# Antibody replacements at the helix, loop and strand surface of KhpA

The binder covered a surface of the bacterial RNA-binding protein KhpA where two helices and the glycine-rich loop between them lay beside a set of strands. Exposed isoleucines shared this surface with lysines, arginines and a few acidic side chains.

Target sequence: MEKELVAYVAQALVDNPEAVEVAVIEGEKSTILELRVAPDDIGKVIGKHGRIAKSLRTILSAASTKSGKRVVLEILD

Starting antibody Fv: VH: QVQLVQSGAEVKKPGASVKVSCKASGYNFRHAPIHWVRQAPGQGLEWMGYIHVLFDEIKYNEKFKGKATMTSDTSASTAYMELSSLRSDDTAVYYCARGSLAFIDRLQYWGQGTTVTVSS VL: DIVMTQSPSTLSASVGDRVTITCKASQSIGFDLAWYQQKPGKAPKLLISDASVLRSGVPSRFSGSGSGTEFTLTISSLQPDDFATYFCQQAYDTPVTFGQGTKLEIK

This is the structural model for those sequences.
Amino acid sequence: MEKELVAYVAQALVDNPEAVEVAVIEGEKSTILELRVAPDDIGKVIGKHGRIAKSLRTILSAASTKSGKRVVLEILD
Amino acid sequence: QVQLVQSGAEVKKPGASVKVSCKASGYNFRHAPIHWVRQAPGQGLEWMGYIHVLFDEIKYNEKFKGKATMTSDTSASTAYMELSSLRSDDTAVYYCARGSLAFIDRLQYWGQGTTVTVSS
Amino acid sequence: DIVMTQSPSTLSASVGDRVTITCKASQSIGFDLAWYQQKPGKAPKLLISDASVLRSGVPSRFSGSGSGTEFTLTISSLQPDDFATYFCQQAYDTPVTFGQGTKLEIK
């Protein structure tokens, strides 16, 4: 489940794992995962040059190919 | 709500410089990059670069290195772009825009644009 | 740099028509494509992100499809408000690049 994957990775990266929230918005052709973290942790889930967020996006894209429904990651403040 | 408000139109002579401002509101200015995009009259959109305060990162399109300088004032939630040694082909509308917090990505929020006219 | 090529450059159509605009990338960009609508004197408006995700407040007659190198924007039943210029944009790598635009005109 892509939601649990995002939550697990974010919780491992941040200083305040209890503030990690992942909301799921279902659409007809796509699922949007909205990740929120504590404000001081936003940089930890994005990573310098966006490397961490890009890696998460790549993993989710690979997983969604198998299911046929696209999973899109949004990081929100 | 996220809002980007740019400074007013400018008319400049060749060789001068201009500094365009983009005041952001409705979000934490540090958390998202501000992109600059230009559009010459009757032309398409051309990405100039971004400034991302959180990561202390400025990325320029190589085409505009030496022409454009991007800065910010976090306390004023304002991004700036300065164009130097203006030429007539720098005449364009200059937009600031904000995408997602994390990426070079889709640009959800746009300023109203600043027209810079360079004429002798 | 990733070159984004749109076709056609100009499209003439009537209200009620189904129209399709194509955007081709010079290399695979996965799903990292956005579509914008721009009216004269206005900033671009984001319509679609991630190739096919319709943005909030955008009419459902707009849809996007494609992956890799070829993408389409479709308007299922053209309305008067839809006459504008449309741009695609890749979000895969820097420099960020746009297609040259497609002007959709009333026939």

Residues were numbered sequentially along each chain, not by an antibody scheme. Binding was never measured, and every structure and outcome here came from computational prediction. Each mutant was built on the current lead, the best design up to that point, and compared with it.

## Heavy-chain loops and light-chain CDR-L2

Mutant 1 put histidine in place of both heavy-chain Glu57 and Leu101. Its affinity was estimated to be lower than that of the starting design. Position 57 traded a hydrogen bond to target His49 for simple packing. Position 101 reached target Ile42 but lost Ile75 and Leu76, suggesting that a polar ring suited this hydrophobic strand poorly.

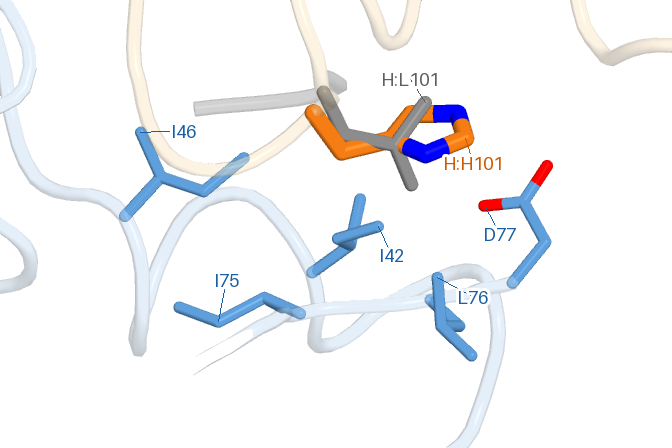
Histidine (orange) in place of heavy-chain Leu101 (gray), with target Ile42, Ile46, Ile75, Leu76 and Asp77 in blue. These views use one predicted model apiece and draw its polar contacts as dashes; only those that persist from model to model count as bonds in the text.

Mutant 2 had lysine in place of heavy-chain His31 and aspartate in place of light-chain Ser52. The predicted direction of binding was downward. The lysine hydrogen-bonded to the backbone of target Pro39, and the aspartate formed a salt bridge with target Arg70. Heavy-chain Leu101, however, slipped off target Ile75, which may have outweighed both gains.

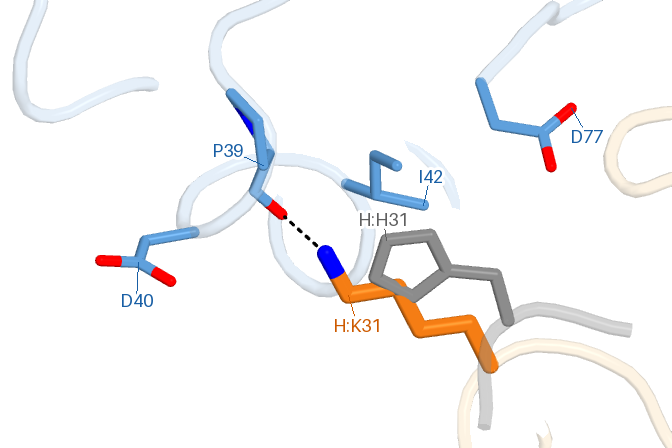
Lysine in place of heavy-chain His31, with target Pro39, Asp40, Ile42 and Asp77.

Mutant 3, with aspartate in place of heavy-chain Phe103 and glycine in place of light-chain Ser52, was judged likely to bind far more avidly and became the current lead. The aspartate rested against target Arg57, as the ring had, and added a salt bridge. The glycine gave up a hydrogen bond to target Arg70. A small polar neighbor probably suited charged Arg57 better, although neither replacement was tested alone.

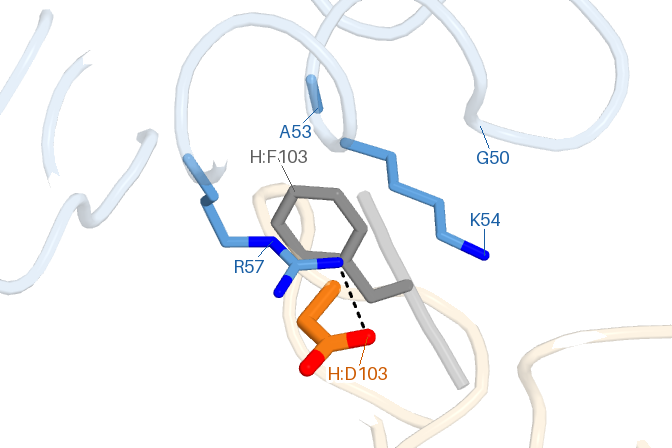
Aspartate in place of heavy-chain Phe103, with target Gly50, Ala53, Lys54 and Arg57.

## CDR-H2 and the isoleucine patch

Mutant 4 put threonine in place of both heavy-chain Tyr50 and Phe55. Relative to the current lead, this greatly weakened the modelled association. The tyrosine had only grazed target His49, but the phenylalanine had lain across target Gly43, Gly47 and Lys48. Glycines leave backbone exposed for a flat ring to cover, and the threonines, apparently too short, kept no lasting contact.

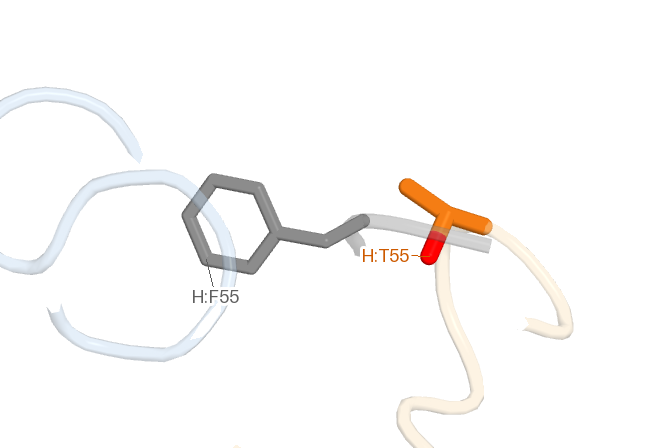
Threonine in place of heavy-chain Phe55, with the old binder laid onto the new pose and no target residue near enough to draw.

Mutant 5 had glutamine in place of heavy-chain Leu54 and valine in place of heavy-chain Leu101. Much weaker binding was expected. Glutamine only brushed target Gly43, where leucine had sat closely. Valine still met the target's isoleucines, but heavy-chain Ala102 lost target Leu73 and Glu74, and heavy-chain His31 lost its hydrogen bond to target Asp77. New polar contacts elsewhere seemingly did not compensate.

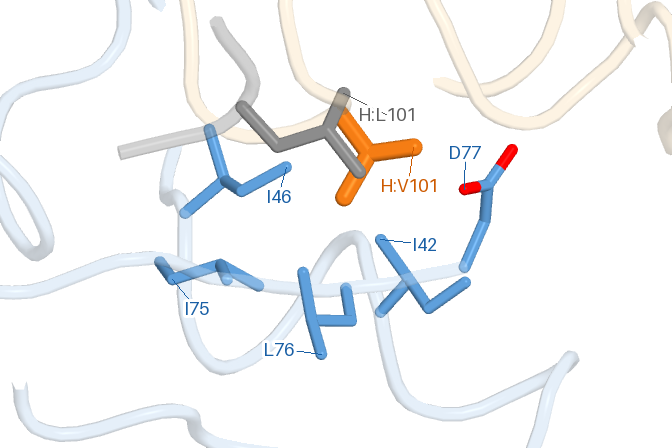
Valine in place of heavy-chain Leu101, with target Ile42, Ile46, Ile75 and Asp77.

Mutant 6 put isoleucine in place of both heavy-chain His52 and Leu101. Its estimated affinity fell far below the current lead's. Position 52 lost a marginal contact with target Ile46, while position 101 kept its partners. Heavy-chain Ile104 came away from target His49 and Gly50, hinting at a shifted loop, but the contacts did not fully explain so large a drop.

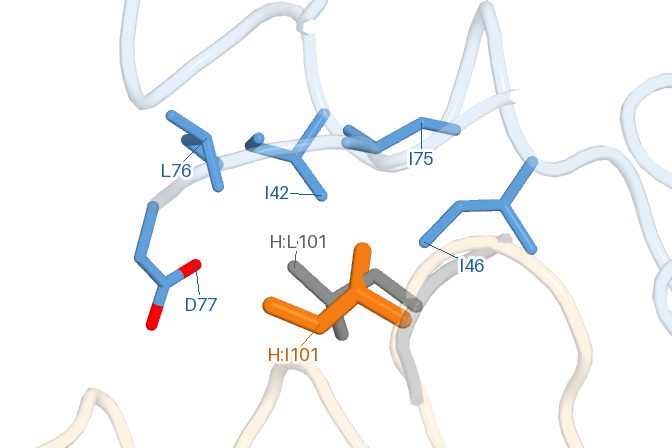
Isoleucine in place of heavy-chain Leu101, with target Ile42, Ile46, Ile75 and Asp77.

## CDR-H3 and the adjoining light-chain surface

Mutant 7 had asparagine in place of heavy-chain Asp103 and leucine in place of heavy-chain Ile104. Predicted binding moved upward, and both were carried forward. Asparagine stayed against target Arg57 without a salt bridge, so a negative charge there appeared dispensable. Leucine exchanged target His49 for the more hydrophobic Ile46, and the light chain gained packing against target Val72 and Lys54.

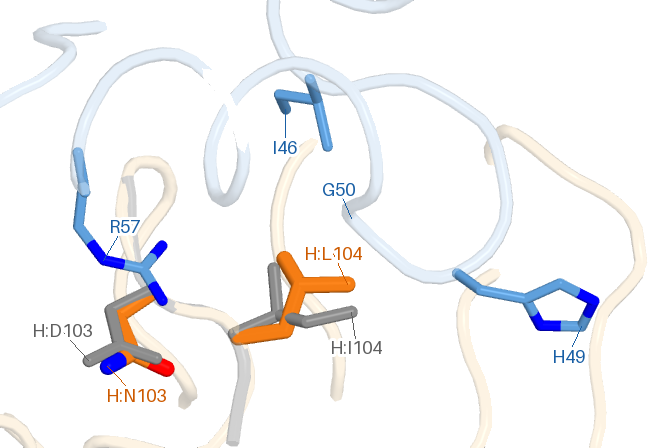
Asparagine and leucine in place of heavy-chain Asp103 and Ile104, with target Ile46, His49, Gly50 and Arg57.

Mutant 8, with leucine in place of light-chain Phe31 and tyrosine in place of light-chain Ser49, was predicted to bind about as well as the current lead and was not kept. The framework tyrosine reached target Glu74 with a new hydrogen bond, while leucine largely withdrew from target Arg70. The two effects may have cancelled.

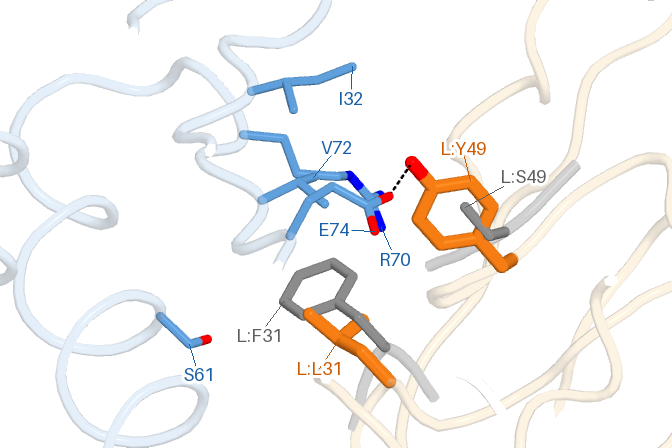
Leucine and tyrosine in place of light-chain Phe31 and Ser49, with target Ser61, Arg70, Val72 and Glu74.

Mutant 9 put isoleucine in place of heavy-chain Leu104 and leucine in place of heavy-chain Asp105. The pair strengthened the modelled association, and this mutant became the current lead. Position 104 returned from target Ile46 to His49, and position 105 had no stable partner before or after. The contacts left the gain unexplained, though removing a charge might have helped the loop indirectly.

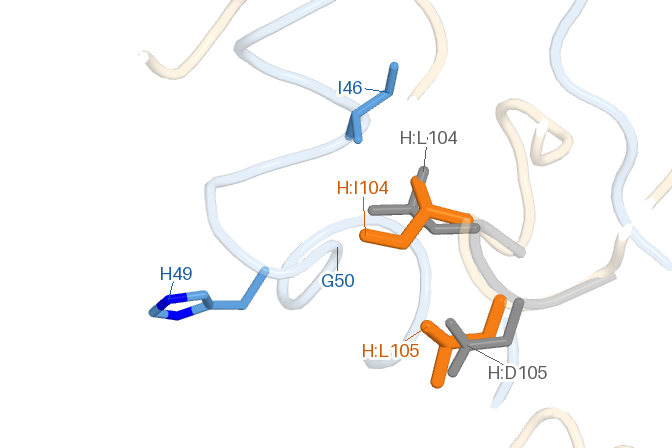
Isoleucine and leucine in place of heavy-chain Leu104 and Asp105, with target Ile46, His49 and Gly50.

Mutant 10, with tryptophan in place of heavy-chain Leu101 and asparagine in place of heavy-chain Arg106, was expected to show weaker binding. The bulky ring added target Ile42, but the short, neutral asparagine could not maintain the salt bridge to target Glu74. Heavy-chain His31 also left target Asp77, and either loss could have mattered.

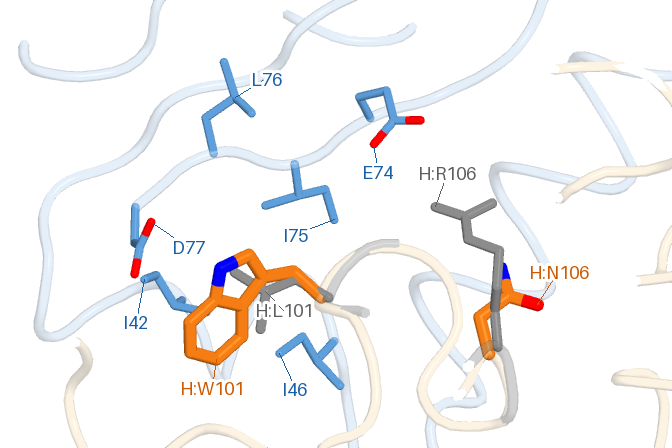
Tryptophan and asparagine in place of heavy-chain Leu101 and Arg106, with target Ile42, Ile46, Glu74, Ile75 and Asp77.

## The basic helix and glycine-rich loop

Mutant 11 had leucine in place of light-chain Phe31 and arginine in place of light-chain Tyr92. Its affinity was estimated to be close to that of the current lead, which stayed. Leucine retained contact with target Arg70. The arginine kept a backbone hydrogen bond to target Lys54 but brought like charges together, perhaps offset by a new salt bridge from light-chain Asp93 to that lysine.

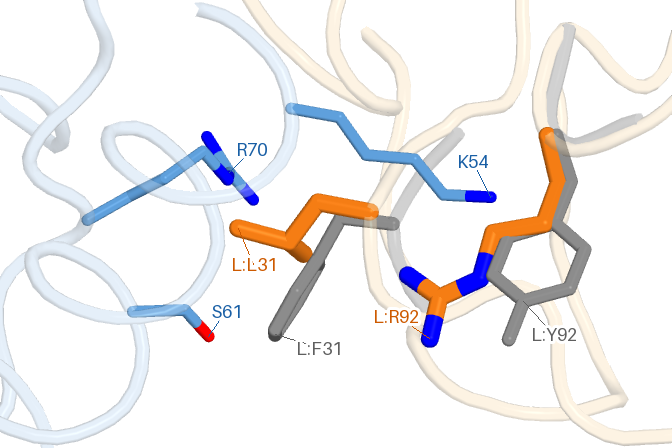
Leucine and arginine in place of light-chain Phe31 and Tyr92, with target Lys54, Ser61 and Arg70.

Mutant 12 put valine in place of heavy-chain Leu101 and tyrosine in place of heavy-chain Ala102. Computed binding went sharply downward. Valine held target Ile75 but lost Ile46 and Asp77. Tyrosine bonded to the backbone of target Ala53, while alanine's backbone hydrogen bond to target Arg57 disappeared. Heavy-chain His31 and Leu54 also lost contacts, as though the larger ring had wedged the surfaces apart.

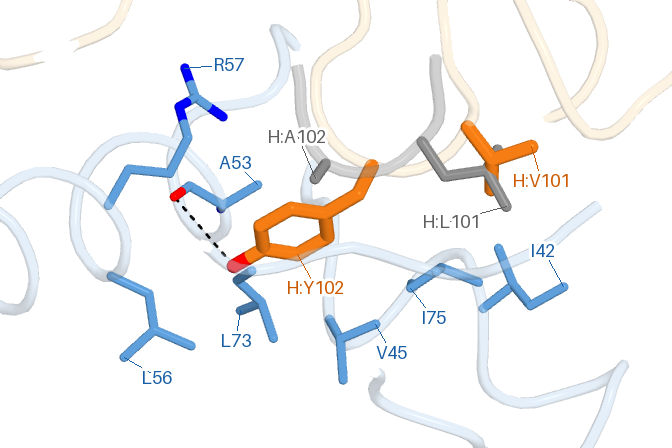
Valine and tyrosine in place of heavy-chain Leu101 and Ala102, with target Ala53, Arg57, Leu73 and Ile75.

Mutant 13, with aspartate in place of both light-chain Gly52 and Tyr92, was predicted to bind about as avidly as the current lead and was set aside. The aspartates formed salt bridges with target Arg70 and Lys54, respectively. Such pairs may only have repaid the cost of taking water away from the charges.

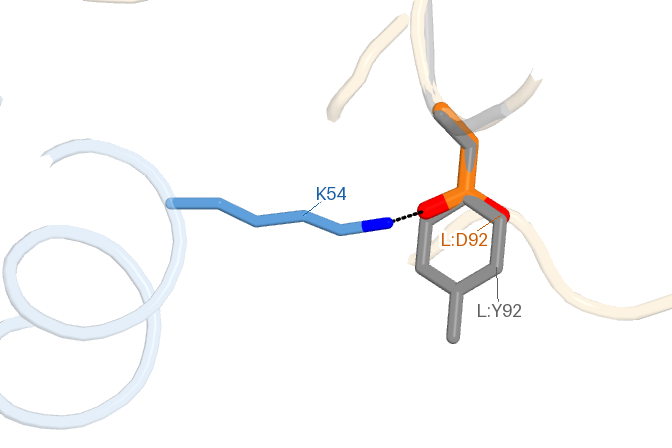
Aspartate in place of light-chain Tyr92, with target Lys54.

Mutant 14 had glutamine in place of heavy-chain Phe55 and asparagine in place of heavy-chain Ile104. Relative to the current lead, the modelled association weakened greatly. Glutamine hydrogen-bonded to the backbone of target Gly47 and His49, but the ring's broad coverage was gone, and asparagine only skimmed target Ile46 and Gly50. This region seemed to need nonpolar cover more than hydrogen bonds.

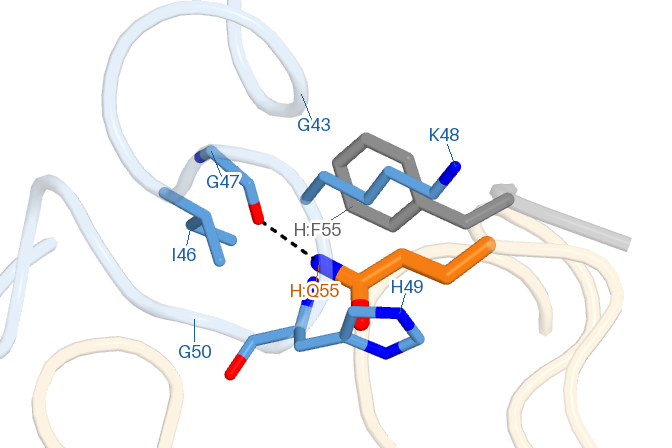
Glutamine in place of heavy-chain Phe55, with target Gly43 and Ile46 through Gly50.

Mutant 15, with valine in place of heavy-chain Asn103 and lysine in place of light-chain Tyr92, was expected to bind more weakly. The lysine lost tyrosine's packing against target Lys54. Valine still touched target Arg57, but heavy-chain Ala102 lost its backbone hydrogen bond to that arginine and its contact with target Leu73, possibly because the branched side chain disturbed the loop.

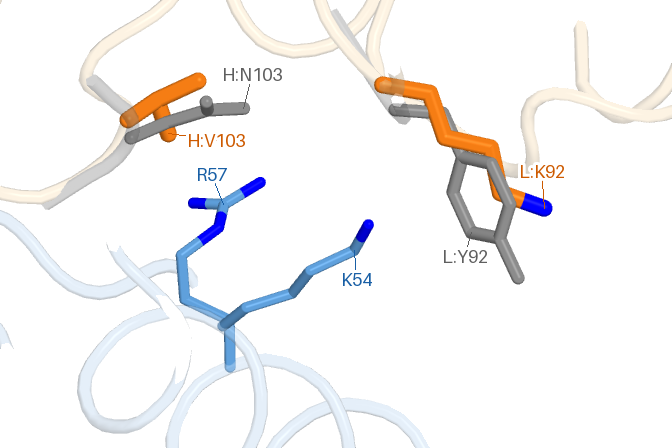
Valine in place of heavy-chain Asn103 and lysine in place of light-chain Tyr92, with target Lys54 and Arg57.

## CDR-L2 and the strand surface

Mutant 16 put leucine in place of heavy-chain Ile104 and isoleucine in place of light-chain Val53. Its estimated affinity was near the current lead's, and neither was kept. Leucine again traded target His49 for Ile46, and position 53 stayed on target Val72. The two isomers looked interchangeable at position 104, pointing tentatively to heavy-chain Leu105 in mutant 9's gain.

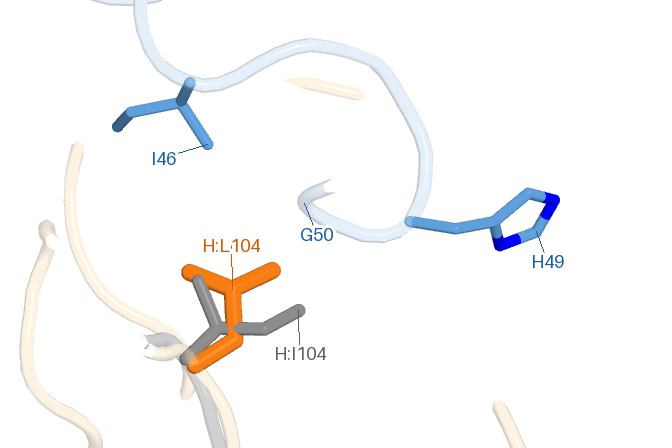
Leucine in place of heavy-chain Ile104, with target Ile46, His49 and Gly50.

Mutant 17 had serine in place of light-chain Gly52 and aspartate in place of light-chain Tyr92. Predicted binding moved in neither direction, so the current lead stood. Serine, like glycine, hardly reached target Arg70, and the salt bridge to target Lys54 again brought no evident benefit. This suggested that mutant 3 had owed more to its heavy-chain replacement.

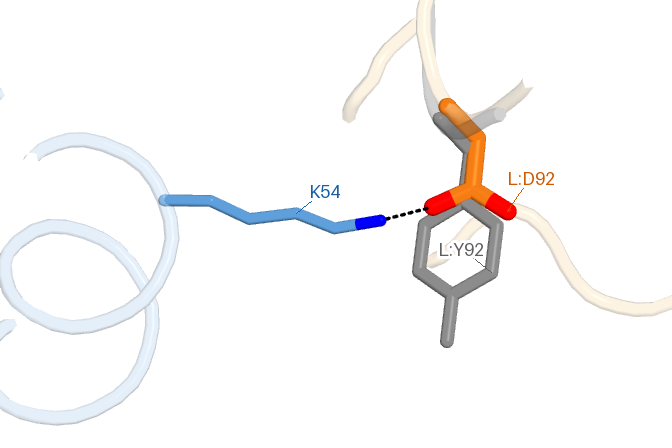
Aspartate in place of light-chain Tyr92, with target Lys54.

Mutant 18, with valine in place of light-chain Asp50 and aspartate in place of light-chain Tyr92, was predicted to bind about as well as the current lead and was not adopted. The new aspartate paired with target Lys54 as before. Valine removed a like charge near target Glu74 while preserving contact with Val72 and a backbone hydrogen bond to Arg70, neither of which needed an acidic side chain.

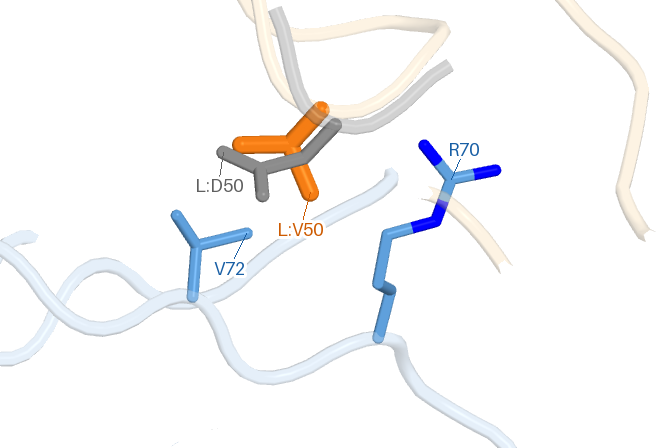
Valine in place of light-chain Asp50, with target Arg70 and Val72.

## The whole interface

Mutant 9 was the best design overall, with a confidently modelled interface and predicted binding far above that of the start. It carried heavy-chain Asn103 and Leu105 and light-chain Gly52, with heavy-chain Ile104 restored.

Its sequence: VH: QVQLVQSGAEVKKPGASVKVSCKASGYNFRHAPIHWVRQAPGQGLEWMGYIHVLFDEIKYNEKFKGKATMTSDTSASTAYMELSSLRSDDTAVYYCARGSLANILRLQYWGQGTTVTVSS VL: DIVMTQSPSTLSASVGDRVTITCKASQSIGFDLAWYQQKPGKAPKLLISDAGVLRSGVPSRFSGSGSGTEFTLTISSLQPDDFATYFCQQAYDTPVTFGQGTKLEIK

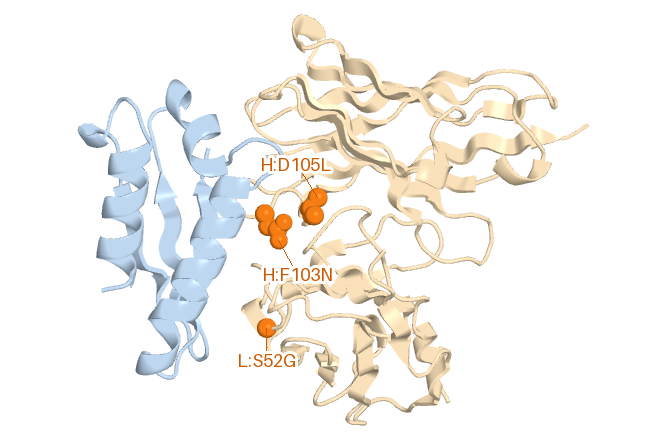
The whole final complex, with the target pale blue, the binder pale orange and side chains that differ from the start as orange spheres.

The predictions favored a nonpolar heavy-chain center, although paired replacements left each assignment an inference. They preferred an aromatic ring at position 55 over the target's glycine-rich loop, leucine at 101 against target Ile46 and Ile75, a small residue at 102, and isoleucine or leucine at 104. Around that center, they favored a small polar side chain at heavy-chain 103 beside target Arg57, leucine over aspartate at 105, arginine at 106 for target Glu74, and histidine at 31 for target Asp77.

Light-chain positions 31, 50, 52, 53 and 92 were more tolerant, and extra salt bridges to target Lys54 or Arg70 brought no predicted gain. Light-chain Asp32 and Arg55, paired with target Arg57 and Glu74, were never varied. The predictions argued against polar side chains at heavy-chain 55 and 104, bulk at 102 and hydrophobic residues at 103, and every mutant that replaced heavy-chain Leu101 fared worse, even with a residue as similar as isoleucine.